Biochemist: The target is a DUF3145 domain-containing protein from Mycetocola: MVFIHSAPRAFRAHIEWAVGGVIGHALGLDWSEQPVQRGALRAEFSWTAPPGTGARLATALHAWDQMRFEVTEDAAAGLDGHRWMYTPDQGMHSAQTDTGGNVVVSENRVRLALAEAIDQPHQLHERMEQLLGTSWDLELDVFRGASEAGPVTWLHRVG

The starting minibinder is: GLEALKRKLRRLKTQLENAKYLYEQFQIELINLPQQFPKDSPTYIEKHAAAIEAMKYLKRHKKTLRIKIAEYEKLVKEEEERLNS

Modelled complex:
């Protein structure tokens, strides 16, 4: 599932071509105005393609300036779920997700965050928020509210 | 705080460099486009117009970013002077 919460109107055609190149066929998106940000467009779509297509879509969308987007691949038998979030102010966040859509943080990432904060303990809270994607969710929630509740919004609330 | 201002300034500078990079990529796209498609083809016309539109947006966006960077450079300098007085 892909949610483009905010994209510059000028990039619409190039975004469609980039996404179509990943999916393997021409794609026209149903763009609509994003009420939260004048001049920005929003769109959403899903795909049926091999595992790993979500990472390629996130990479393709990441190429465009001033994007706000989410990409989700649901967990399946023998495969972890994944979530990518991007905003201009925060950059890219990516994490594995469980079957309930909860962010999974590996032991090694937690240990690294603790080690990096040992001399700067006031930064530990921020580092934990970054691991969880909290700052991305806070920014994107403004745009999610304008687009009506979706699967990503539902998963955030369950957390 | 001073570190929050510095983080925002670094993000603005990164955004400007990304905008410059994209602008150059669209310039390259326009140079290569006649080698890929006939100039009277619907594909050429569409891709040419889209690249021009994107470059116009990026030119305006780069200007906005430069103004914001100058503003944050001033805020950082003022905060550094306040903390050192």
């Amino acid at each position: 599932m892909v949610f483009i919460h905010s994209a510059p109107r000028a990039f619409r055609a190039h975004i469609e071509w980039a996404v179509g190149g990943v999916i393997g066929h021409a794609l026209g998106l149903d763009w609509s105005e994003q009420p939260v940000q004048r001049g920005a467009l929003r769109a959403e779509f899903s795909w049926t393609a091999p595992p790993g297509t979500g990472a390629r879509l996130a990479t393709a969308l990441h190429a465009w300036d001033q994007m706000r987007f989410e990409v989700t691949e649901d967990a399946a038998a023998g495969l972890d779920g994944h979530r990518w979030m991007y905003t201009p102010d925060q950059g890219m966040h990516s994490a594995q997700t469980d079957t309930g859509g909860n962010v999974v943080v590996s032991e090694n990432r937690v240990r690294l965050a603790l080690a990096e904060a040992i001399d700067q303990p006031h930064q530990l809270h921020e580092r934990m928020e970054q691991l969880l994607g909290t700052s991305w969710d806070l920014e994107l929630d403004v745009f999610r509210g304008a687009s009506e509740a979706g699967p990503v919004t539902w998963l955030h609330r369950v957390g | 705080g001073l570190e929050a201002l510095k983080r925002k300034l670094r993000r603005l500078k990164t955004q400007l460099e990304n905008a410059k990079y994209l602008y150059e990529q669209f310039q390259i796209e326009l140079i290569n486009l006649p080698q890929q498609f006939p100039k009277d083809s619907p594909t050429y016309i569409e891709k040419h117009a889209a690249a021009i539109e994107a470059m116009k947006y990026l030119k305006r966006h780069k200007k906005t970013l430069r103004i914001k960077i100058a503003e944050y450079e001033k805020l950082v300098k003022e905060e550094e002077e306040r903390l050192n007085s």

Structural biologist: All structures and binding effects here are computed, with no experimental test.

Biochemist: Binder Leu22 rests against target Trp64 and Asp65, and binder Lys47 against target Trp17. Would Leu22Asn with Lys47Arg be an upgrade?

Structural biologist: Yes, a predicted upgrade, making this candidate the template for further mutations. Asn22 hydrogen-bonds to target Asp65 and the Ala63 backbone, while Arg47 stays against Trp17. An amide probably suits this polar patch, though neither mutation is isolated.

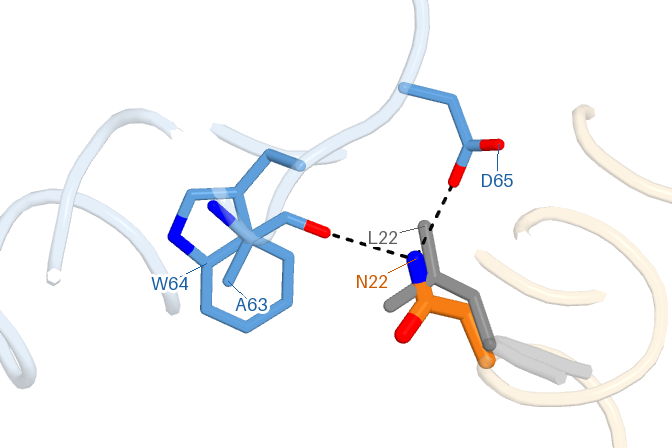
Leu22Asn is shown with target Ala63, Trp64 and Asp65 (old side chain gray, new orange, target blue). Only one of the repeated predictions is pictured each time, with dashes for its possible hydrogen bonds; the text goes by what most predictions agree on, which may be fewer bonds.

Biochemist: Gln15 hydrogen-bonds to target Gln66 and Pro88, and Glu29 to target His14. Does combining Gln15Ile, Asn22Leu, Glu29Val and Arg47His improve on the template?

Structural biologist: No, it's a predicted step backward. Ile15, Leu22 and His47 still touch the target, but hydrogen bonds from binder positions 15, 22 and 29 vanish, which likely explains it.

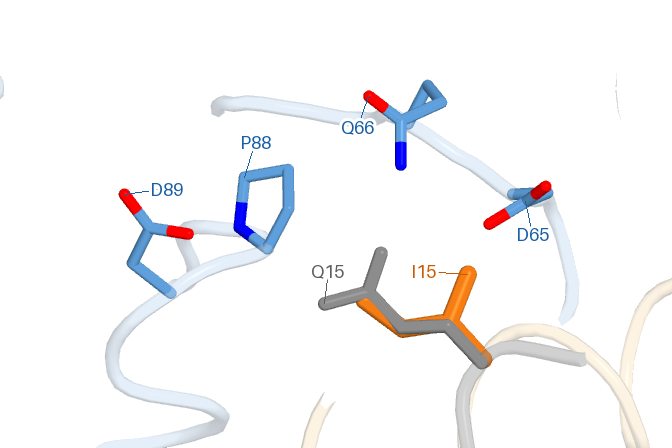
Gln15Ile is shown with target Gln66 and Pro88.

Biochemist: Tyr57 contacts target Pro8, Ala10 and Phe11, and His61 target Asp65 and Gln66; binder Lys68 and Tyr72 lack steady partners. Which way do Tyr57Trp, His61Asn, Lys68Glu and Tyr72Trp push binding?

Structural biologist: Upward in the predictions, so this becomes the template. Trp57 keeps tyrosine's contacts and also reaches target Asp65 and Gln66, which Asn61 only grazes. Glu68 and Trp72 stay unengaged. The larger ring may help, but four mutations arrive together.

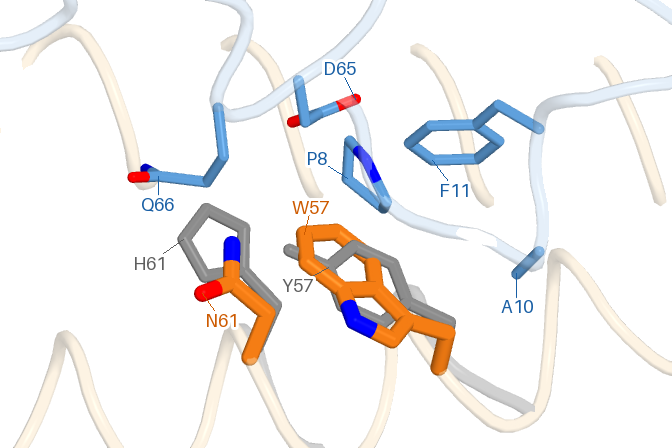
Tyr57Trp and His61Asn are shown with target Phe11, Asp65 and Gln66.

Biochemist: Arg11 hydrogen-bonds to target Pro88, Ala19's backbone to target Asp65, and Glu46 touches target Trp17. What's expected from Arg11Leu, Ala19Pro, Asn22Gln and Glu46Gln?

Structural biologist: Binding is likely much impaired. Leu11 meets target Gln90 instead, and position 19 loses its bond. Proline lacks a backbone NH and strains helices, which may contribute.

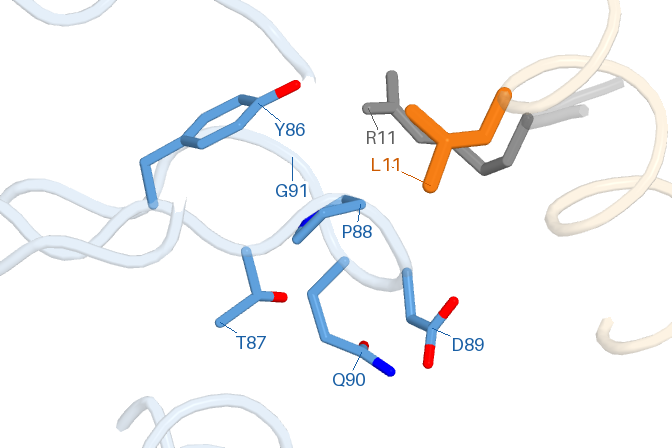
Arg11Leu is shown with target Pro88, Asp89 and Gln90.

Biochemist: Ala54 sits against target Phe11. Is Ala19Ser with Ala54Leu an improvement or a regression?

Structural biologist: A large predicted regression. Leu54 adds target Ala10 and His14, but binder Phe26 loses target Phe11, and positions 19 and 22 lose their bonds to target Asp65. Crowding is plausible.

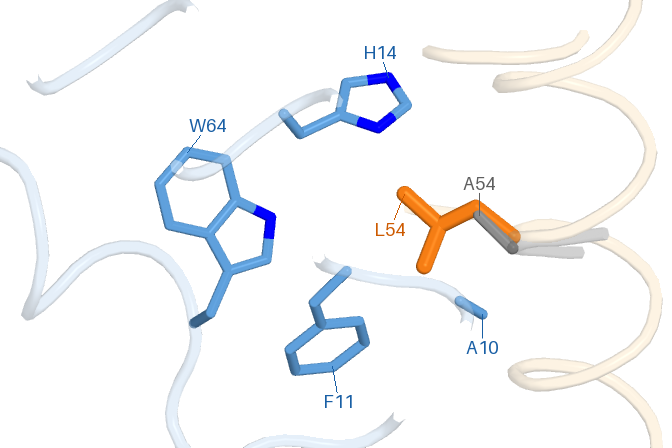
Ala54Leu is shown with target Ala10, Phe11 and His14.

Biochemist: Arg7 forms a salt bridge with target Glu126, Leu58 touches target Phe11 and Asp65, and binder Leu65 has no steady partner. Suppose we swap in Arg7Tyr, Arg47Gln, Leu58Phe and Leu65Val. An upgrade?

Structural biologist: No, a steep predicted downgrade. The binder cannot be placed reliably, so contacts offer no explanation.

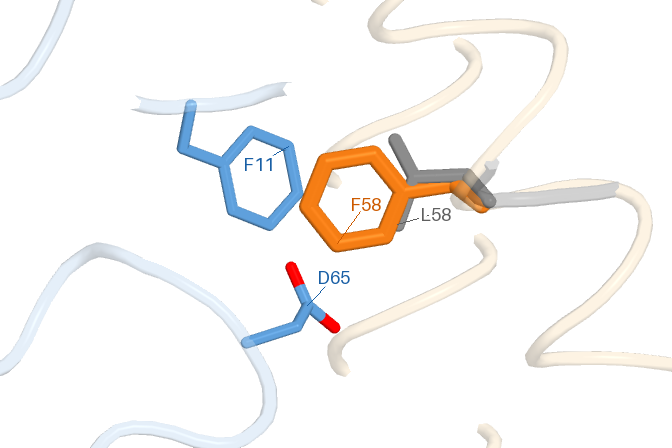
Leu58Phe is overlaid on the template's pose with target Phe11 and Asp65.

Biochemist: Would Ala19Val with Glu29Leu, at the bonds to target Asp65 and His14, improve on the template?

Structural biologist: No, the models indicate a step backward. Val19 keeps its backbone bond, but Leu29 cannot hydrogen-bond to target His14, a probable cost. Binder Phe26 also leaves target Phe11.

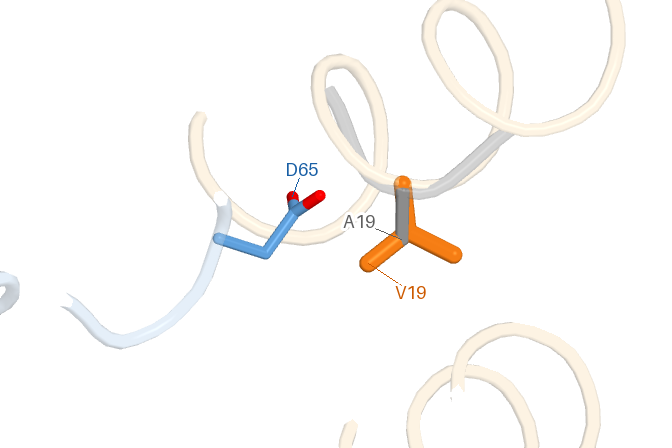
Ala19Val is shown with target Asp65.

Biochemist: Where do Gln15Asp, Glu46Asp, Ala54Ser and Leu58Tyr push binding, given that their old partners include target Gln66, Trp17 and Phe11?

Structural biologist: Sharply downward, by prediction. The binder sits differently, with Asp15 bonding to target Met92's backbone and Tyr58 to target Thr59, while Asp46 and Ser54 disengage. Added polarity may suit the original aromatic patch poorly.

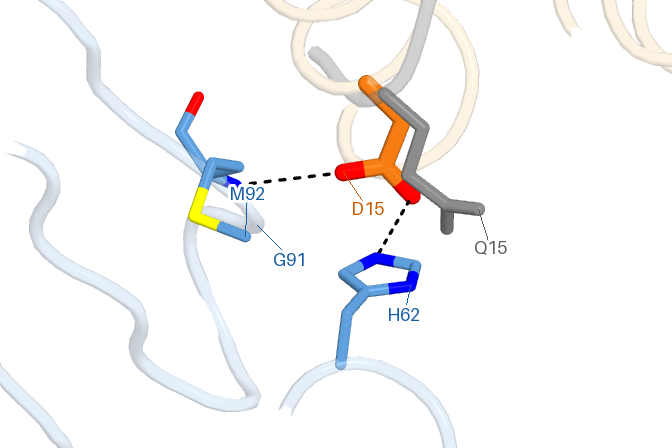
Gln15Asp is shown with target His62, Gly91 and Met92, the template overlaid on the new pose.

Biochemist: Binder Arg7 and Arg11 lie against target Glu126 and Asp89. What should I expect from Arg7Lys with Arg11Glu?

Structural biologist: Weaker predicted binding. Lys7 loses the salt bridge despite keeping its charge, and Glu11 sits near target Asp89, where repulsion is likely.

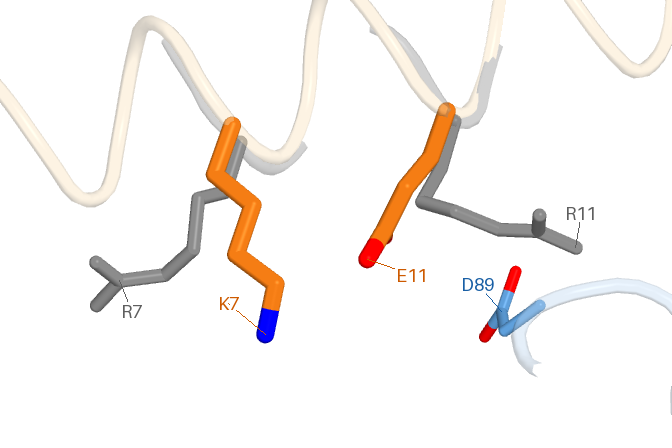
Arg11Glu and Arg7Lys are shown with target Asp89, the template overlaid on the new pose.

Biochemist: Trp57 spans the target from Pro8 to Asp65 and Gln66. Do Gln15Met, Glu29Asn, Arg47Val and Trp57Tyr bring improvement or regression?

Structural biologist: A major modelled regression. Tyr57 falls short of target Asp65, Met15 makes contact without hydrogen bonds, and Asn29 disengages. Binder Ala19 and Asn22 also lose their bonds to Asp65, so the losses probably accumulate.

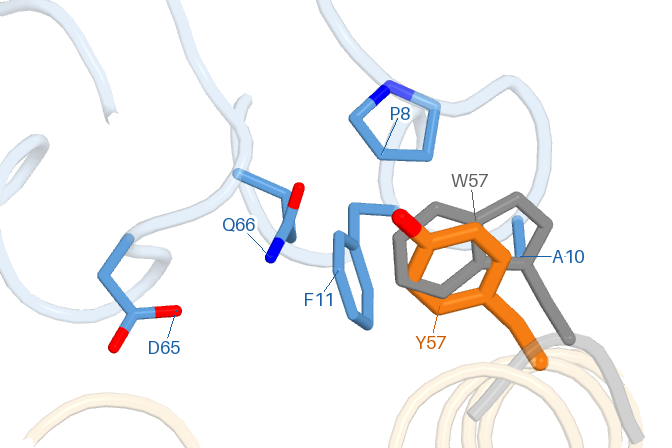
Trp57Tyr is shown with target Phe11, Asp65 and Gln66.

Biochemist: Phe26 nestles among target Phe11, His14 and Trp64. Would Phe26Ile with Ala54Leu be an upgrade?

Structural biologist: No, a predicted downgrade. Ile26 retains only His14. Leu54 reaches all three, yet two hydrogen bonds to target Asp65 disappear, suggesting that repacking here disturbs the polar contacts.

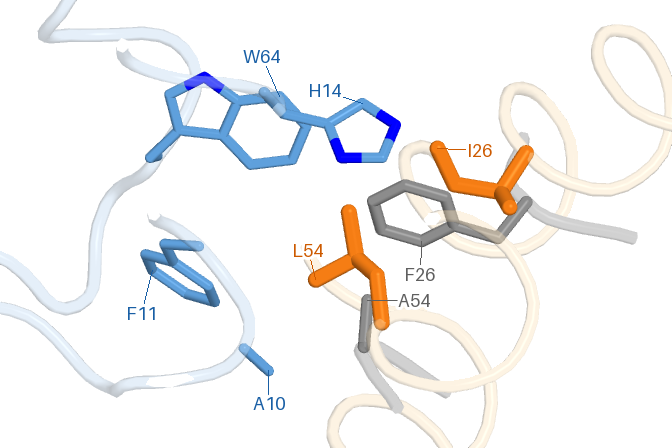
Ala54Leu and Phe26Ile are shown with target Phe11, His14 and Trp64.

Biochemist: Asn18 grazes target Asp65, and Ala50 lies against target Trp17. Do Arg7Phe, Asn18Asp, Ala19Met and Ala50Thr improve on the template?

Structural biologist: No, they're a big predicted step backward, with no dependable placement. Asp18 might repel target Asp65, but that is conjecture.

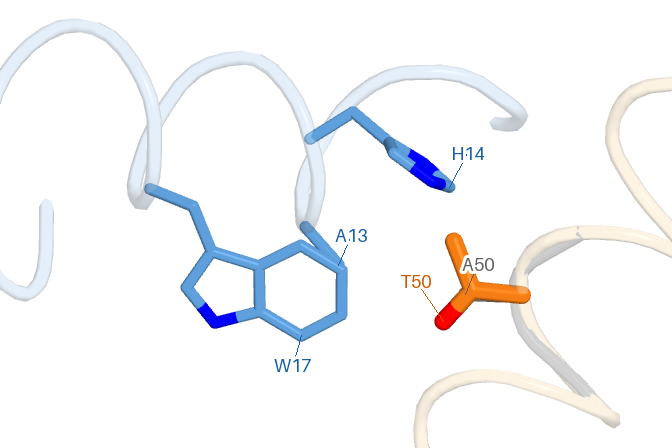
Ala50Thr is overlaid on the template's pose with target Ala13, His14 and Trp17.

Biochemist: Binder Arg11, Ala19 and Arg47 meet target Asp89, Asp65 and Trp17. Which way do Arg11Glu, Ala19His, Arg47Ala and Leu65Val move binding?

Structural biologist: Far downward in the models. The geometry is uncertain, though Glu11 could again face an unfavorable charge.

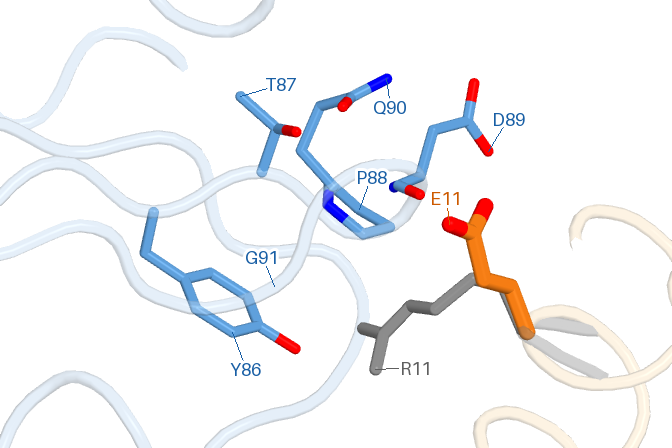
Arg11Glu is overlaid on the template's pose with target Pro88 and Asp89.

Biochemist: Arg11 and Gln15 both bond to target Pro88's backbone. What's the forecast for Arg11Ser, Gln15His, Glu46Val and Leu58Phe?

Structural biologist: Predicted binding is comparable, so the template stays. The binder repositions, with Val46 on target Leu79 and Phe58 on a target patch including Trp84 and Met92. Ser11 and His15 still bond to Pro88, and the new packing may offset what is lost.

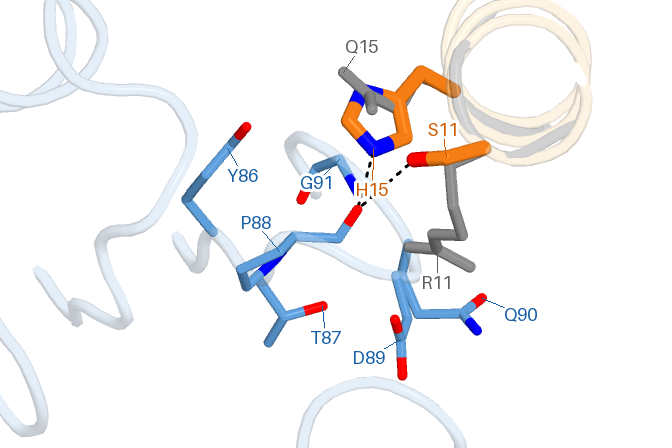
Gln15His and Arg11Ser are shown with target Tyr86, Pro88 and Gly91, the template overlaid on the new pose.

Biochemist: Ala51 only brushes target His14, and Asn61 target Asp65 and Gln66. Is Ala51Tyr with Asn61Arg an improvement or a regression?

Structural biologist: A large predicted regression. Tyr51 leans on His14 and Arg61 hydrogen-bonds to Gln66, but binder Ala19 and Asn22 lose their bonds to Asp65. The extra bulk may displace them.

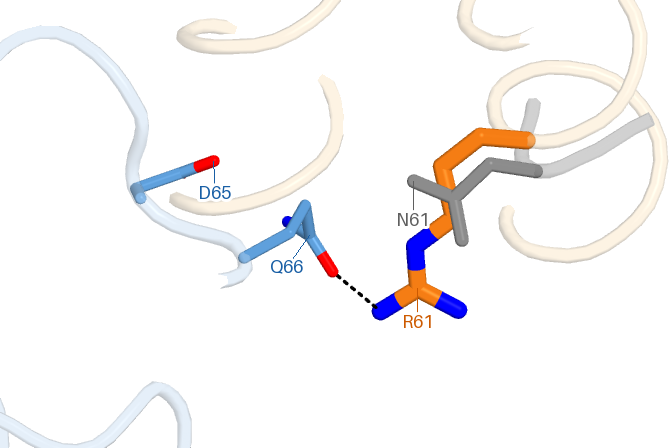
Asn61Arg is shown with target Asp65 and Gln66.

Biochemist: Glu53 skims target Ala10, as Asn18 does target Asp65. Suppose we introduce Asn18Tyr, Ala19Asn, Ala50Trp and Glu53Tyr. An upgrade?

Structural biologist: No, a severe computed downgrade, without a trustworthy arrangement. The enlarged side chains may simply not fit.

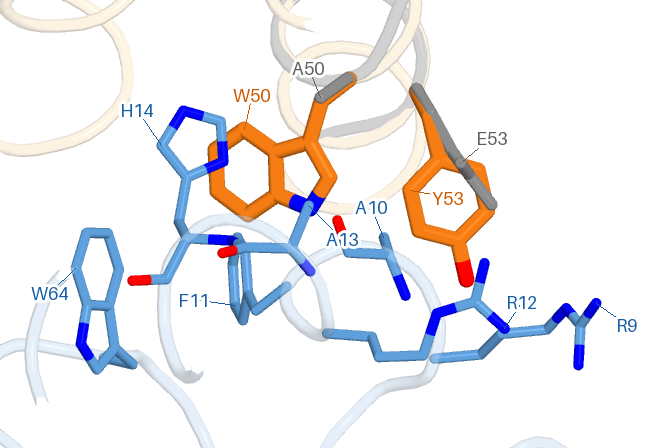
Ala50Trp and Glu53Tyr are overlaid on the template's pose with target Ala10, Ala13 and His14.

Biochemist: Do Phe26Tyr, Glu29His, Glu46Tyr and Ala54Asn, at the contacts with target Phe11, His14, Trp17 and Trp64, improve on the template?

Structural biologist: No, predicted binding falls a long way. No reliable complex emerges, so burying polar groups against Phe11 is only a possible cause.

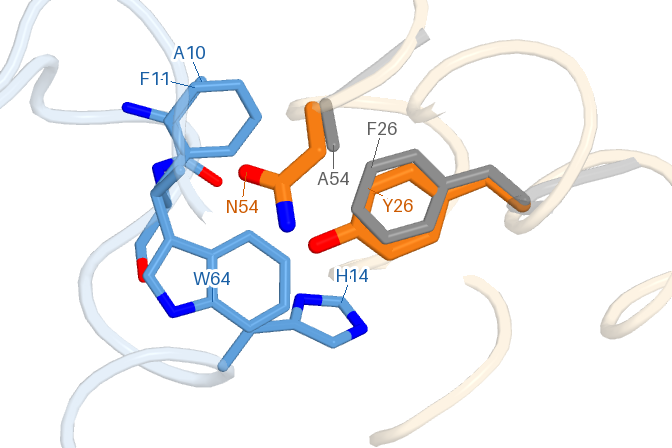
Phe26Tyr and Ala54Asn are overlaid on the template's pose with target Phe11, His14 and Trp64.

Biochemist: Which candidate comes out best?

Structural biologist: The third, carrying Leu22Asn, Lys47Arg, Tyr57Trp, His61Asn, Lys68Glu and Tyr72Trp. Its interface is confidently modelled, and it is predicted to bind far better than the start.

Its sequence is: GLEALKRKLRRLKTQLENAKYNYEQFQIELINLPQQFPKDSPTYIERHAAAIEAMKWLKRNKKTLRIEIAEWEKLVKEEEERLNS

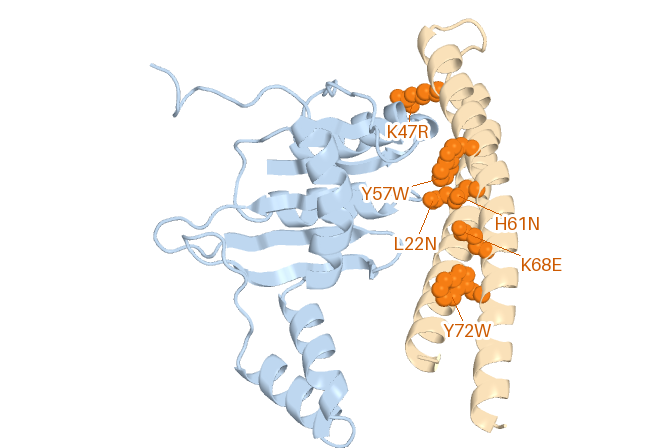
The final complex shows the target in pale blue, the binder in pale orange and mutated side chains as orange spheres.

Biochemist: What does this target want from a binder?

Structural biologist: The predictions favor polar contacts along the binder's first helix: Arg7, Lys8 and Arg11 facing acidic target Glu126 and Asp89, Gln15 bonding to target Gln66 and Pro88, and Glu29 to target His14. Small Ala19 and the amide of Asn22 engage target Asp65, bonds that many poorer candidates lose.

They also favor aromatic binder Phe26 and Trp57, with nonpolar Ala54 and Leu58, around target Phe11, and binder Glu46, Arg47 and Ala50 against target Trp17.

They argue against an acid at binder position 11, proline at 19, hydrophobic replacements at 29, and extra bulk at 50, 51 or 54, although each of those lessons is inferred from combined mutations.